The target is an OmpR/PhoB-type domain from a Hyphomicrobiales protein, a fold best known for binding DNA. Its binding site spans the ends of two helices, the loops that follow them, and the strands near the C terminus.

Target sequence: MHTLEERVRQLEEILAPSSVDIPVEWGLTITEKRVYACLASRAMASKAMIFQSLYSDQLEEPDPRIIDVFVCKLRKKLKPFGIAIATVRGEGYAL

The starting binder is an antibody Fv with a heavy and a light chain: VH: QVQLVQSGAEVKKPGASVKVSCKAFGVIPTRSAVHWVRQAPGQGLEWVGWISTSNGWTNYAQKFQGRVTMTRDTSISTAYMELSRLRSDDTAVYYCARRRGYSAGLAIWGQGTMVTVSS VL: DIQMTQSPSSVSASVGDRVTIACRASESIGSSLNWYQQRPGKAPQLLIYAADILQSGVPSRFSGSGSGTDFTLTINSLQPEDFATYYCQQDQEIPFTFGGGTKLEIK

Folding the sequences together gives this model.
């Protein structure tokens, strides 16, 4: 068993939302990075899951439609890099 | 370097169930989905559904809702699709497929599992 | 569900020809369209994703274009190994859906 293969496996197995690398050239804002990381960690996430990841400690609740706005912005910025975000009708979004 | 290997062909009678496995080999992203796509003989491709390997969350095409169950066993890097109450028009090759990383498109496909439903 | 309509359903062409295949979505899918090639007896293979991005290892004679509802796959200078069936697929919205396929026959 080669050491390099073991290191690659370890990185992929422990990759967490907070450890997802997001290239600077994507031009994502801080909130867009958090939405992307949520989706990247789960393959799919409900709007409620995304909302909680952004605002779980907030006493003030923004309009839930804000998640749709961030996904729209992500789609535009990520399209040149070949990354698609799918709509899960009635539930949320998926990578 | 990811490879998907599926279980072997199955012959079933109407009313039975079939469970197809899809085992992943190589460097596997820990948080990705496995898609299932079928193709009846001489016909086009049809998306059956998908399962997140990280949390088990599933979505199925409406046509299969209530008859299909997708599961996974992360300890052996294997996804499963079970189709119940089989009928002759379920005869098809069943493929598992994955994206490569987070790039769009299904870049990685299993070899397919032929399921034949006949009396 | 988003319906995908491919045309033509089949085409015959000669080696060296330029072939175009159309795919139309029943509603806008932005650029969330993929193209697959399937040779007889084989699993599908990804050719193009995100409408116009060539998958690694795919020959440059393949190209994709379009956005919204109308998309095109183009094969320049057709080769004998291009005998296959071609499918488009949208991944904008679940359930993901495929076009009906275009069978390319080489004369």

Numbering runs sequentially along each chain, with no antibody scheme. At the start, light CDR3 pairs its backbone with target T87, while light D52 and E93 form salt bridges with target K79 and R89, respectively. Heavy W50 and W57 cover target M44, and heavy CDR3 hydrogen-bonds to the backbone of target A40 and G82. All structures and binding outcomes here are computed, and none has been checked by experiment.

## Step 1: Light position 92

Replacing Q with Y at position 92 of the light chain strengthens predicted binding. Both residues make a backbone hydrogen bond with target T87, but the tyrosine also lies against target R75 and gains a hydrogen bond with it. A broad ring plausibly suits the long arginine side chain. Elsewhere, heavy R31 takes over from heavy Y102 in packing against target A40. This variant becomes the running best.

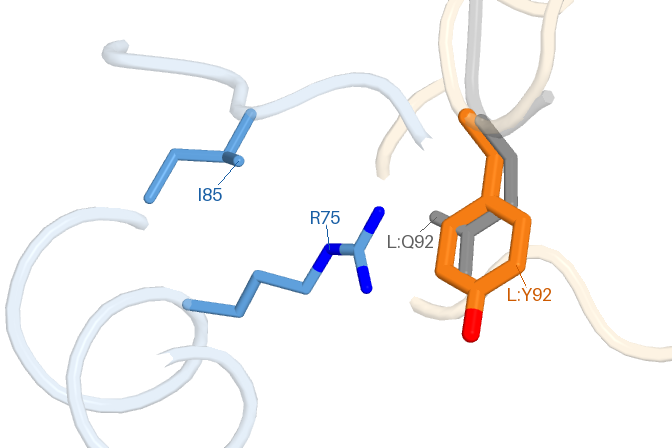
Light Q to Y at position 92 beside target R75 and I85, with the old side chain gray, the new one orange and target residues blue. Only one of the repeated predictions is pictured each time, with dashes for its possible hydrogen bonds; the text goes by what most predictions agree on, which may be fewer bonds.

## Step 2: Heavy position 103

With S to D at position 103 in heavy CDR3, predicted binding is about the same. The serine only grazes target G82, and the aspartate only grazes F81 and G82, so the added charge apparently finds no partner. The running best keeps serine.

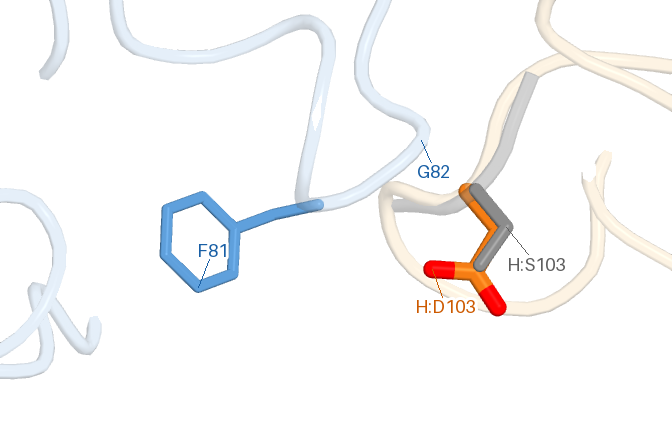
Heavy S to D at position 103, near target F81 and G82.

## Step 3: Light position 27

The replacement E to T at position 27 in light CDR1 performs on a par with the running best in silico. The glutamate forms a salt bridge with target R89, whereas threonine has no lasting contact. That bridge seems dispensable, perhaps because light E93 also pairs with the arginine. The replacement is not carried forward.

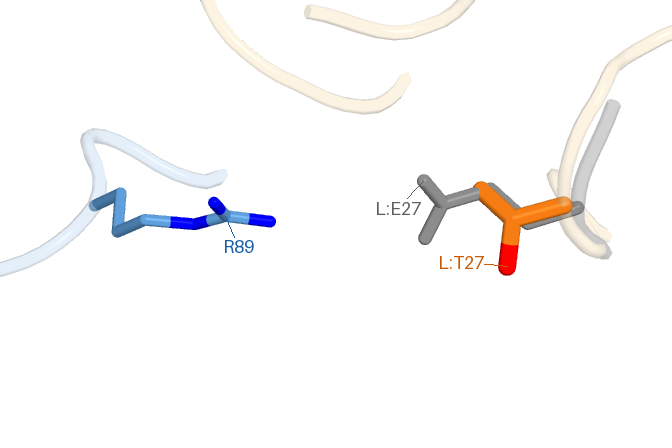
Light E to T at position 27, with target R89.

## Step 4: Heavy position 99

Changing R to W at position 99 in heavy CDR3 makes predicted binding far weaker. The arginine has only marginal contact with target A84 and L95, yet the tryptophan variant cannot be placed reliably on the target. A rigid, bulky ring may fit poorly where a flexible, charged chain sits, though the contacts alone do not explain the loss. Arginine stays.

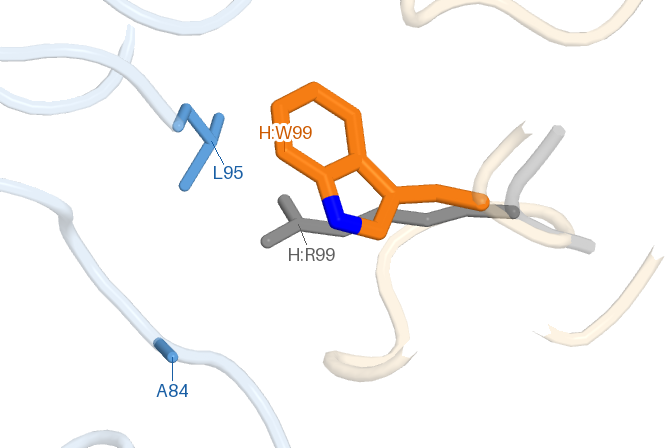
Heavy R to W at position 99, with target A84 and L95.

## Step 5: Light position 93

A variant with E to D at position 93 of the light chain greatly underperforms in silico. The glutamate rests against target T87 and R89 and forms a salt bridge with the latter. With aspartate, the binding arrangement becomes uncertain. The charge is the same but the side chain is one methylene shorter, which suggests that reach matters here. Glutamate is retained.

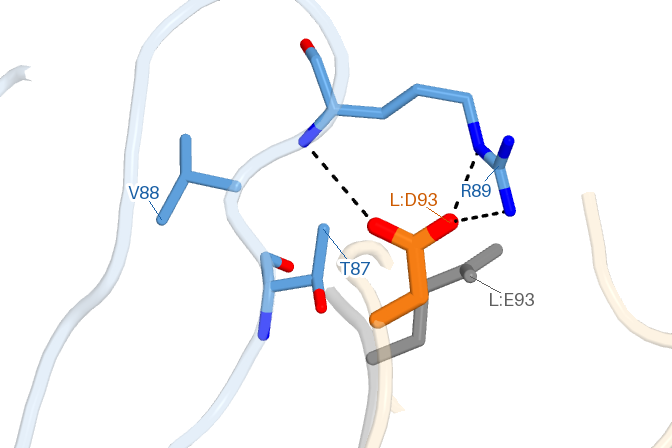
Light E to D at position 93, alongside target T87, V88 and R89.

## Step 6: Light position 96

After F to I at position 96 in light CDR3, the modelled interface deteriorates sharply. The phenylalanine covers target A86, and the isoleucine variant has no well-defined position on the target. Both are hydrophobic, but a small alanine may need a large, flat partner to fill the space beside it. The running best keeps phenylalanine.

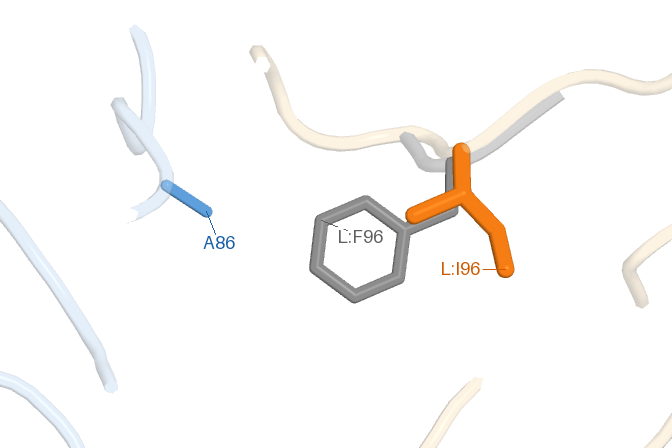
Light F to I at position 96, with target A86.

## Step 7: Light position 92

Predicted binding is much weaker with Y to E at position 92 of the light chain. The tyrosine engages target R75 and T87, while the glutamate variant yields no dependable model of the complex. An acid might seem a natural partner for arginine, but tyrosine leads both glutamine and glutamate here, pointing to ring packing as the useful feature. Tyrosine remains.

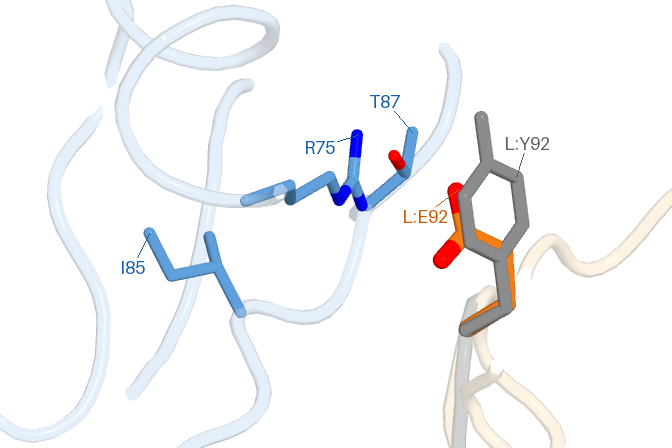
Light Y to E at position 92, with the variant superposed on the earlier design's pose near target R75, I85 and T87.

## Step 8: Heavy position 55

The replacement N to M at position 55 in heavy CDR2 underperforms in silico. The asparagine brushes target R42 and A43, and methionine brushes only A43. It gives up a polar amide without gaining real packing, which may account for the decline. The running best is unchanged.

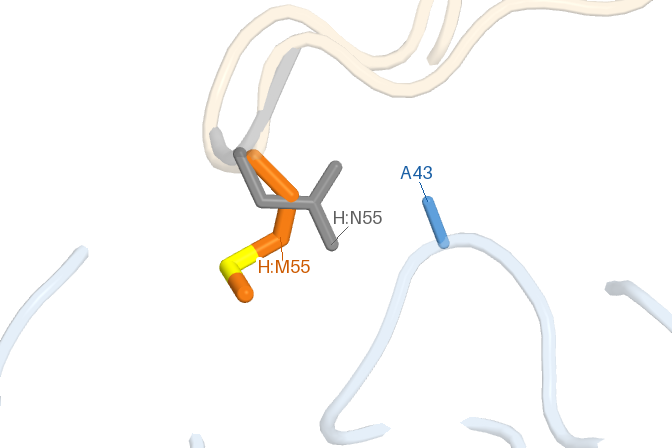
Heavy N to M at position 55 near target A43, with the old binder superposed on the new pose.

## Step 9: Heavy position 104

With A to S at position 104 in heavy CDR3, predicted binding is weaker. The backbone hydrogen bond to target G82 survives, and serine even adds packing against target A84, so the contacts do not explain the result. One possibility is that the hydroxyl is shielded from water without finding a partner. Alanine stays.

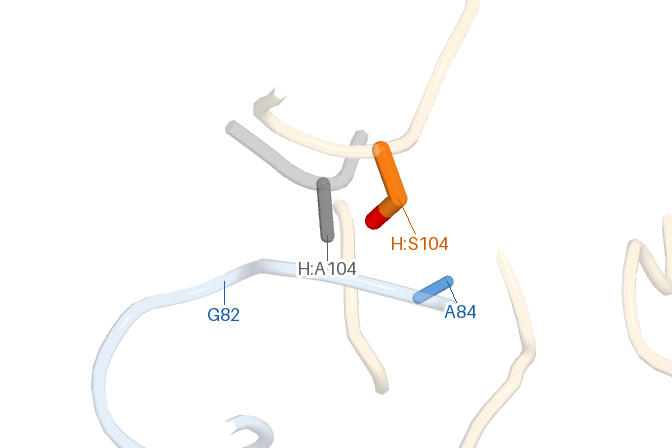
Heavy A to S at position 104, beside target G82 and A84.

## Step 10: Heavy position 55

The modelled interface improves with N to E at position 55 of the heavy chain. Where asparagine merely skims target R42 and A43, glutamate settles against both and hydrogen-bonds to the A43 backbone. Heavy W57 also gains contact with target V88. Glutamate probably helps by combining reach with a good hydrogen-bond acceptor, and the nearby arginine may favor its charge. The replacement joins the running best.

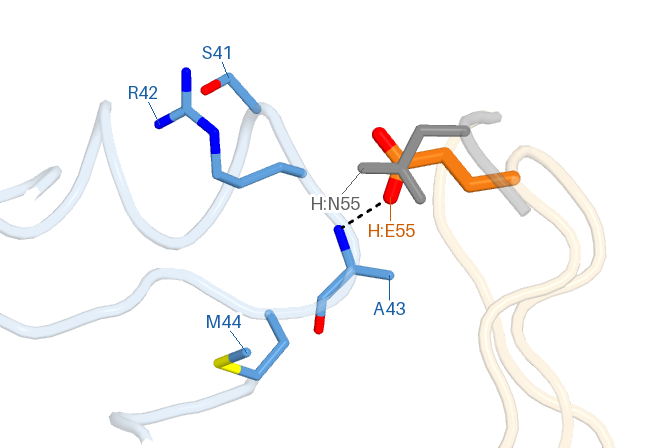
Heavy N to E at position 55, with target S41, R42, A43 and M44.

## Step 11: Heavy position 55

Changing E to L at position 55 of the heavy chain leaves predicted binding far weaker. The leucine side chain cannot hydrogen-bond to target A43, and the packing on R42 and A43 dwindles to a faint touch on A43. Together with the methionine result, this suggests that the loop prefers a polar partner to a hydrophobic one. Glutamate is kept.

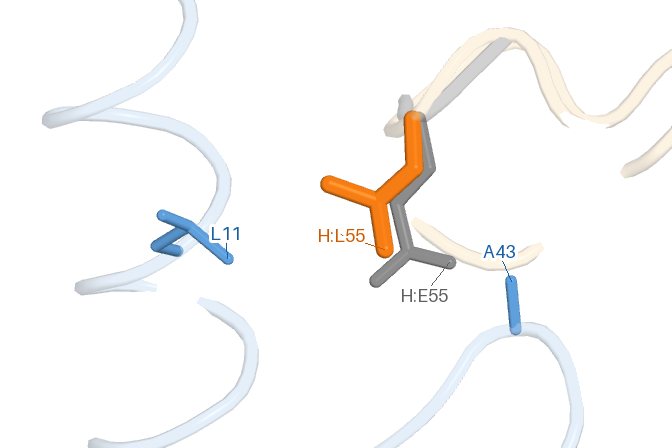
Heavy E to L at position 55 with target L11 and A43, the old binder overlaid on the new pose.

## Step 12: Heavy position 57

The replacement W to M at position 57 in heavy CDR2 makes little difference to predicted binding. Tryptophan lies against target A43, M44 and V88, and methionine preserves the first two contacts. Separately, heavy V27 picks up target I14. A flexible hydrophobic chain seems adequate at this position, but the running best retains tryptophan.

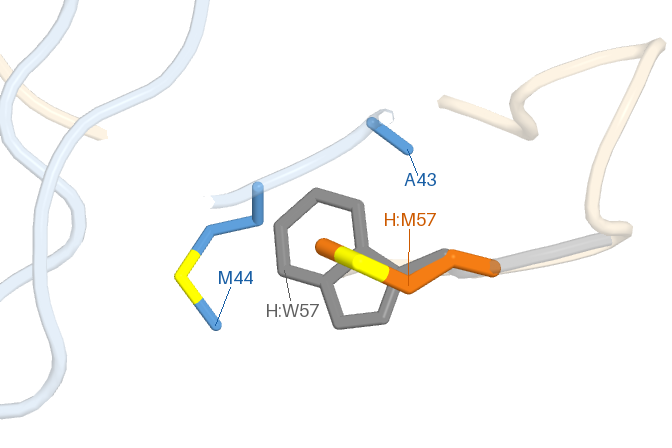
Heavy W to M at position 57 near target A43 and M44, with the old binder overlaid on the new pose.

## Step 13: Heavy position 103

A variant with S to L at position 103 of the heavy chain outperforms the running best in silico. Serine hardly reaches target G82, whereas leucine packs against it. Glycine has no side chain, so its exposed backbone may offer a flat seat for a larger nonpolar group. Heavy R99 also gains a hydrogen bond to the backbone of target L95, which could contribute. Leucine is carried forward.

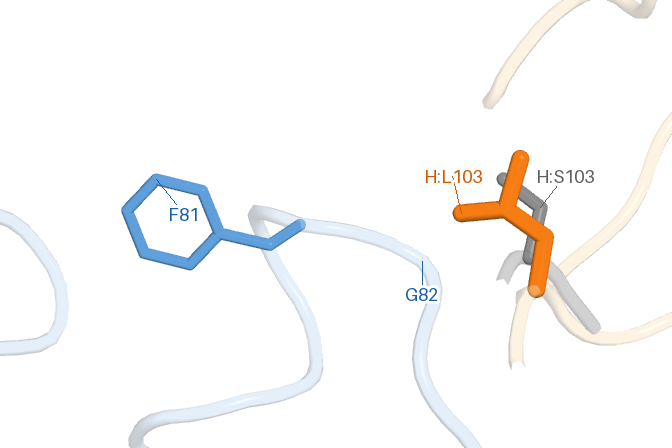
Heavy S to L at position 103, beside target F81 and G82.

## Step 14: Heavy position 99

With R to F at position 99 of the heavy chain, the modelled interface deteriorates. The arginine's hydrogen bond to target L95 disappears, and phenylalanine makes no consistent contact, although heavy Y102 regains packing on target A40. Tryptophan also fares poorly, in a design without that bond, so the arginine's shape or charge probably matters as well. Arginine remains.

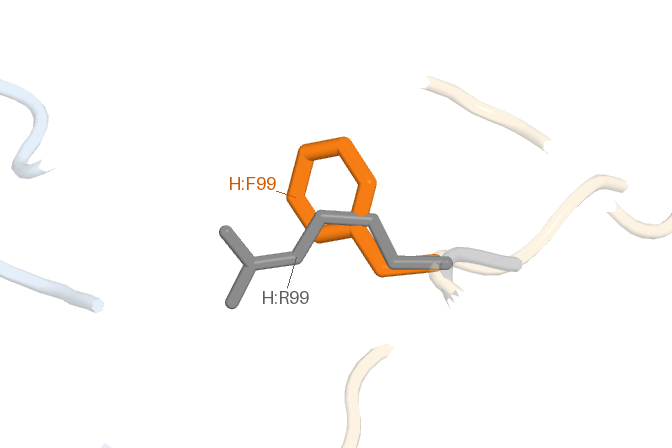
Heavy R to F at position 99, with the old binder superposed on the new pose and no target residue near enough to draw.

## Step 15: Light position 53

Predicted binding becomes much weaker after I to D at position 53 in light CDR2. Isoleucine lightly touches the target from K79 through G82. Aspartate keeps these faint contacts except with F81, and forms no salt bridge with K79, though light A50 gains a backbone hydrogen bond to that lysine. Such small shifts hardly explain the loss, but an unpaired charge next to light D52 may be costly. Isoleucine stays.

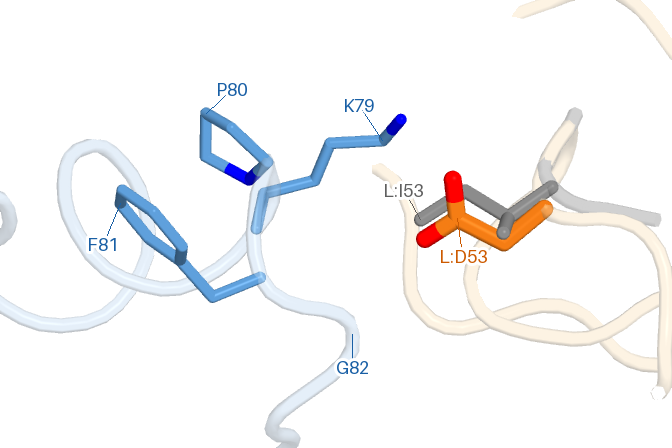
Light I to D at position 53, with target K79, P80, F81 and G82.

## Step 16: Heavy position 103

The replacement L to D at position 103 of the heavy chain underperforms in silico. Leucine's packing on target G82 gives way to glancing contact with F81 and G82. Since aspartate roughly matches serine in step 2, the decline likely reflects losing leucine more than adding charge. Leucine is retained.

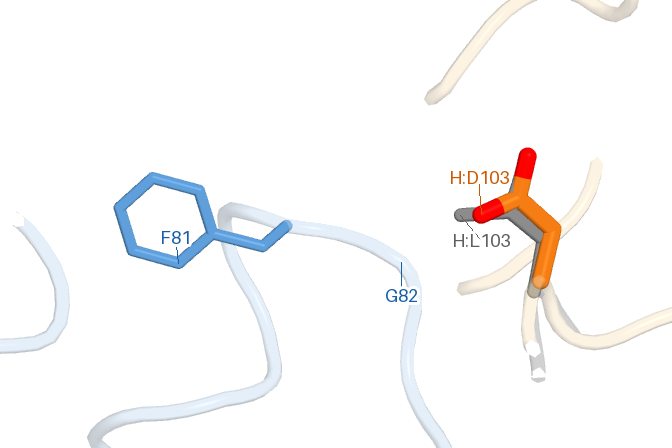
Heavy L to D at position 103, near target F81 and G82.

## The resulting design

The best design overall carries light Q to Y at position 92, heavy N to E at position 55 and heavy S to L at position 103. It far outperforms the start in silico, and its interface is modelled with confidence.

Its sequence: VH: QVQLVQSGAEVKKPGASVKVSCKAFGVIPTRSAVHWVRQAPGQGLEWVGWISTSEGWTNYAQKFQGRVTMTRDTSISTAYMELSRLRSDDTAVYYCARRRGYLAGLAIWGQGTMVTVSS VL: DIQMTQSPSSVSASVGDRVTIACRASESIGSSLNWYQQRPGKAPQLLIYAADILQSGVPSRFSGSGSGTDFTLTINSLQPEDFATYYCQQDYEIPFTFGGGTKLEIK

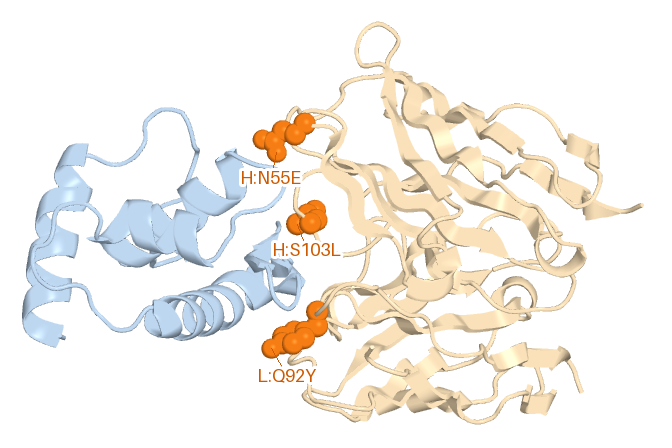
The whole final complex, with the target pale blue, the binder pale orange and side chains that differ from the start as orange spheres.

On the light chain, the predictions favor a CDR3 that pairs with target T87 through the backbone of positions 92 and 94. Around that pairing they prefer tyrosine at 92 against target R75, a full-length glutamate at 93 for target R89, and phenylalanine at 96 over target A86. On the heavy chain, they favor glutamate at 55 for the loop at target R42 and A43, arginine at 99 near target L95, and leucine at 103 with a small alanine at 104 beside target G82. Heavy R31, W50 and Y102 and light S31, Y49 and D52 complete the modelled interface, but their preferences are untested.

Light position 27 tolerates threonine, and heavy position 57 tolerates methionine. The predictions argue against hydrophobic residues at heavy 55, aromatic rings at heavy 99, serine at heavy 104 and smaller side chains at light 93 or 96. They also disfavor acids at light 53 and 92, despite the basic target residues nearby. On this surface, an acid appears useful only where its length and direction bring it to a specific partner.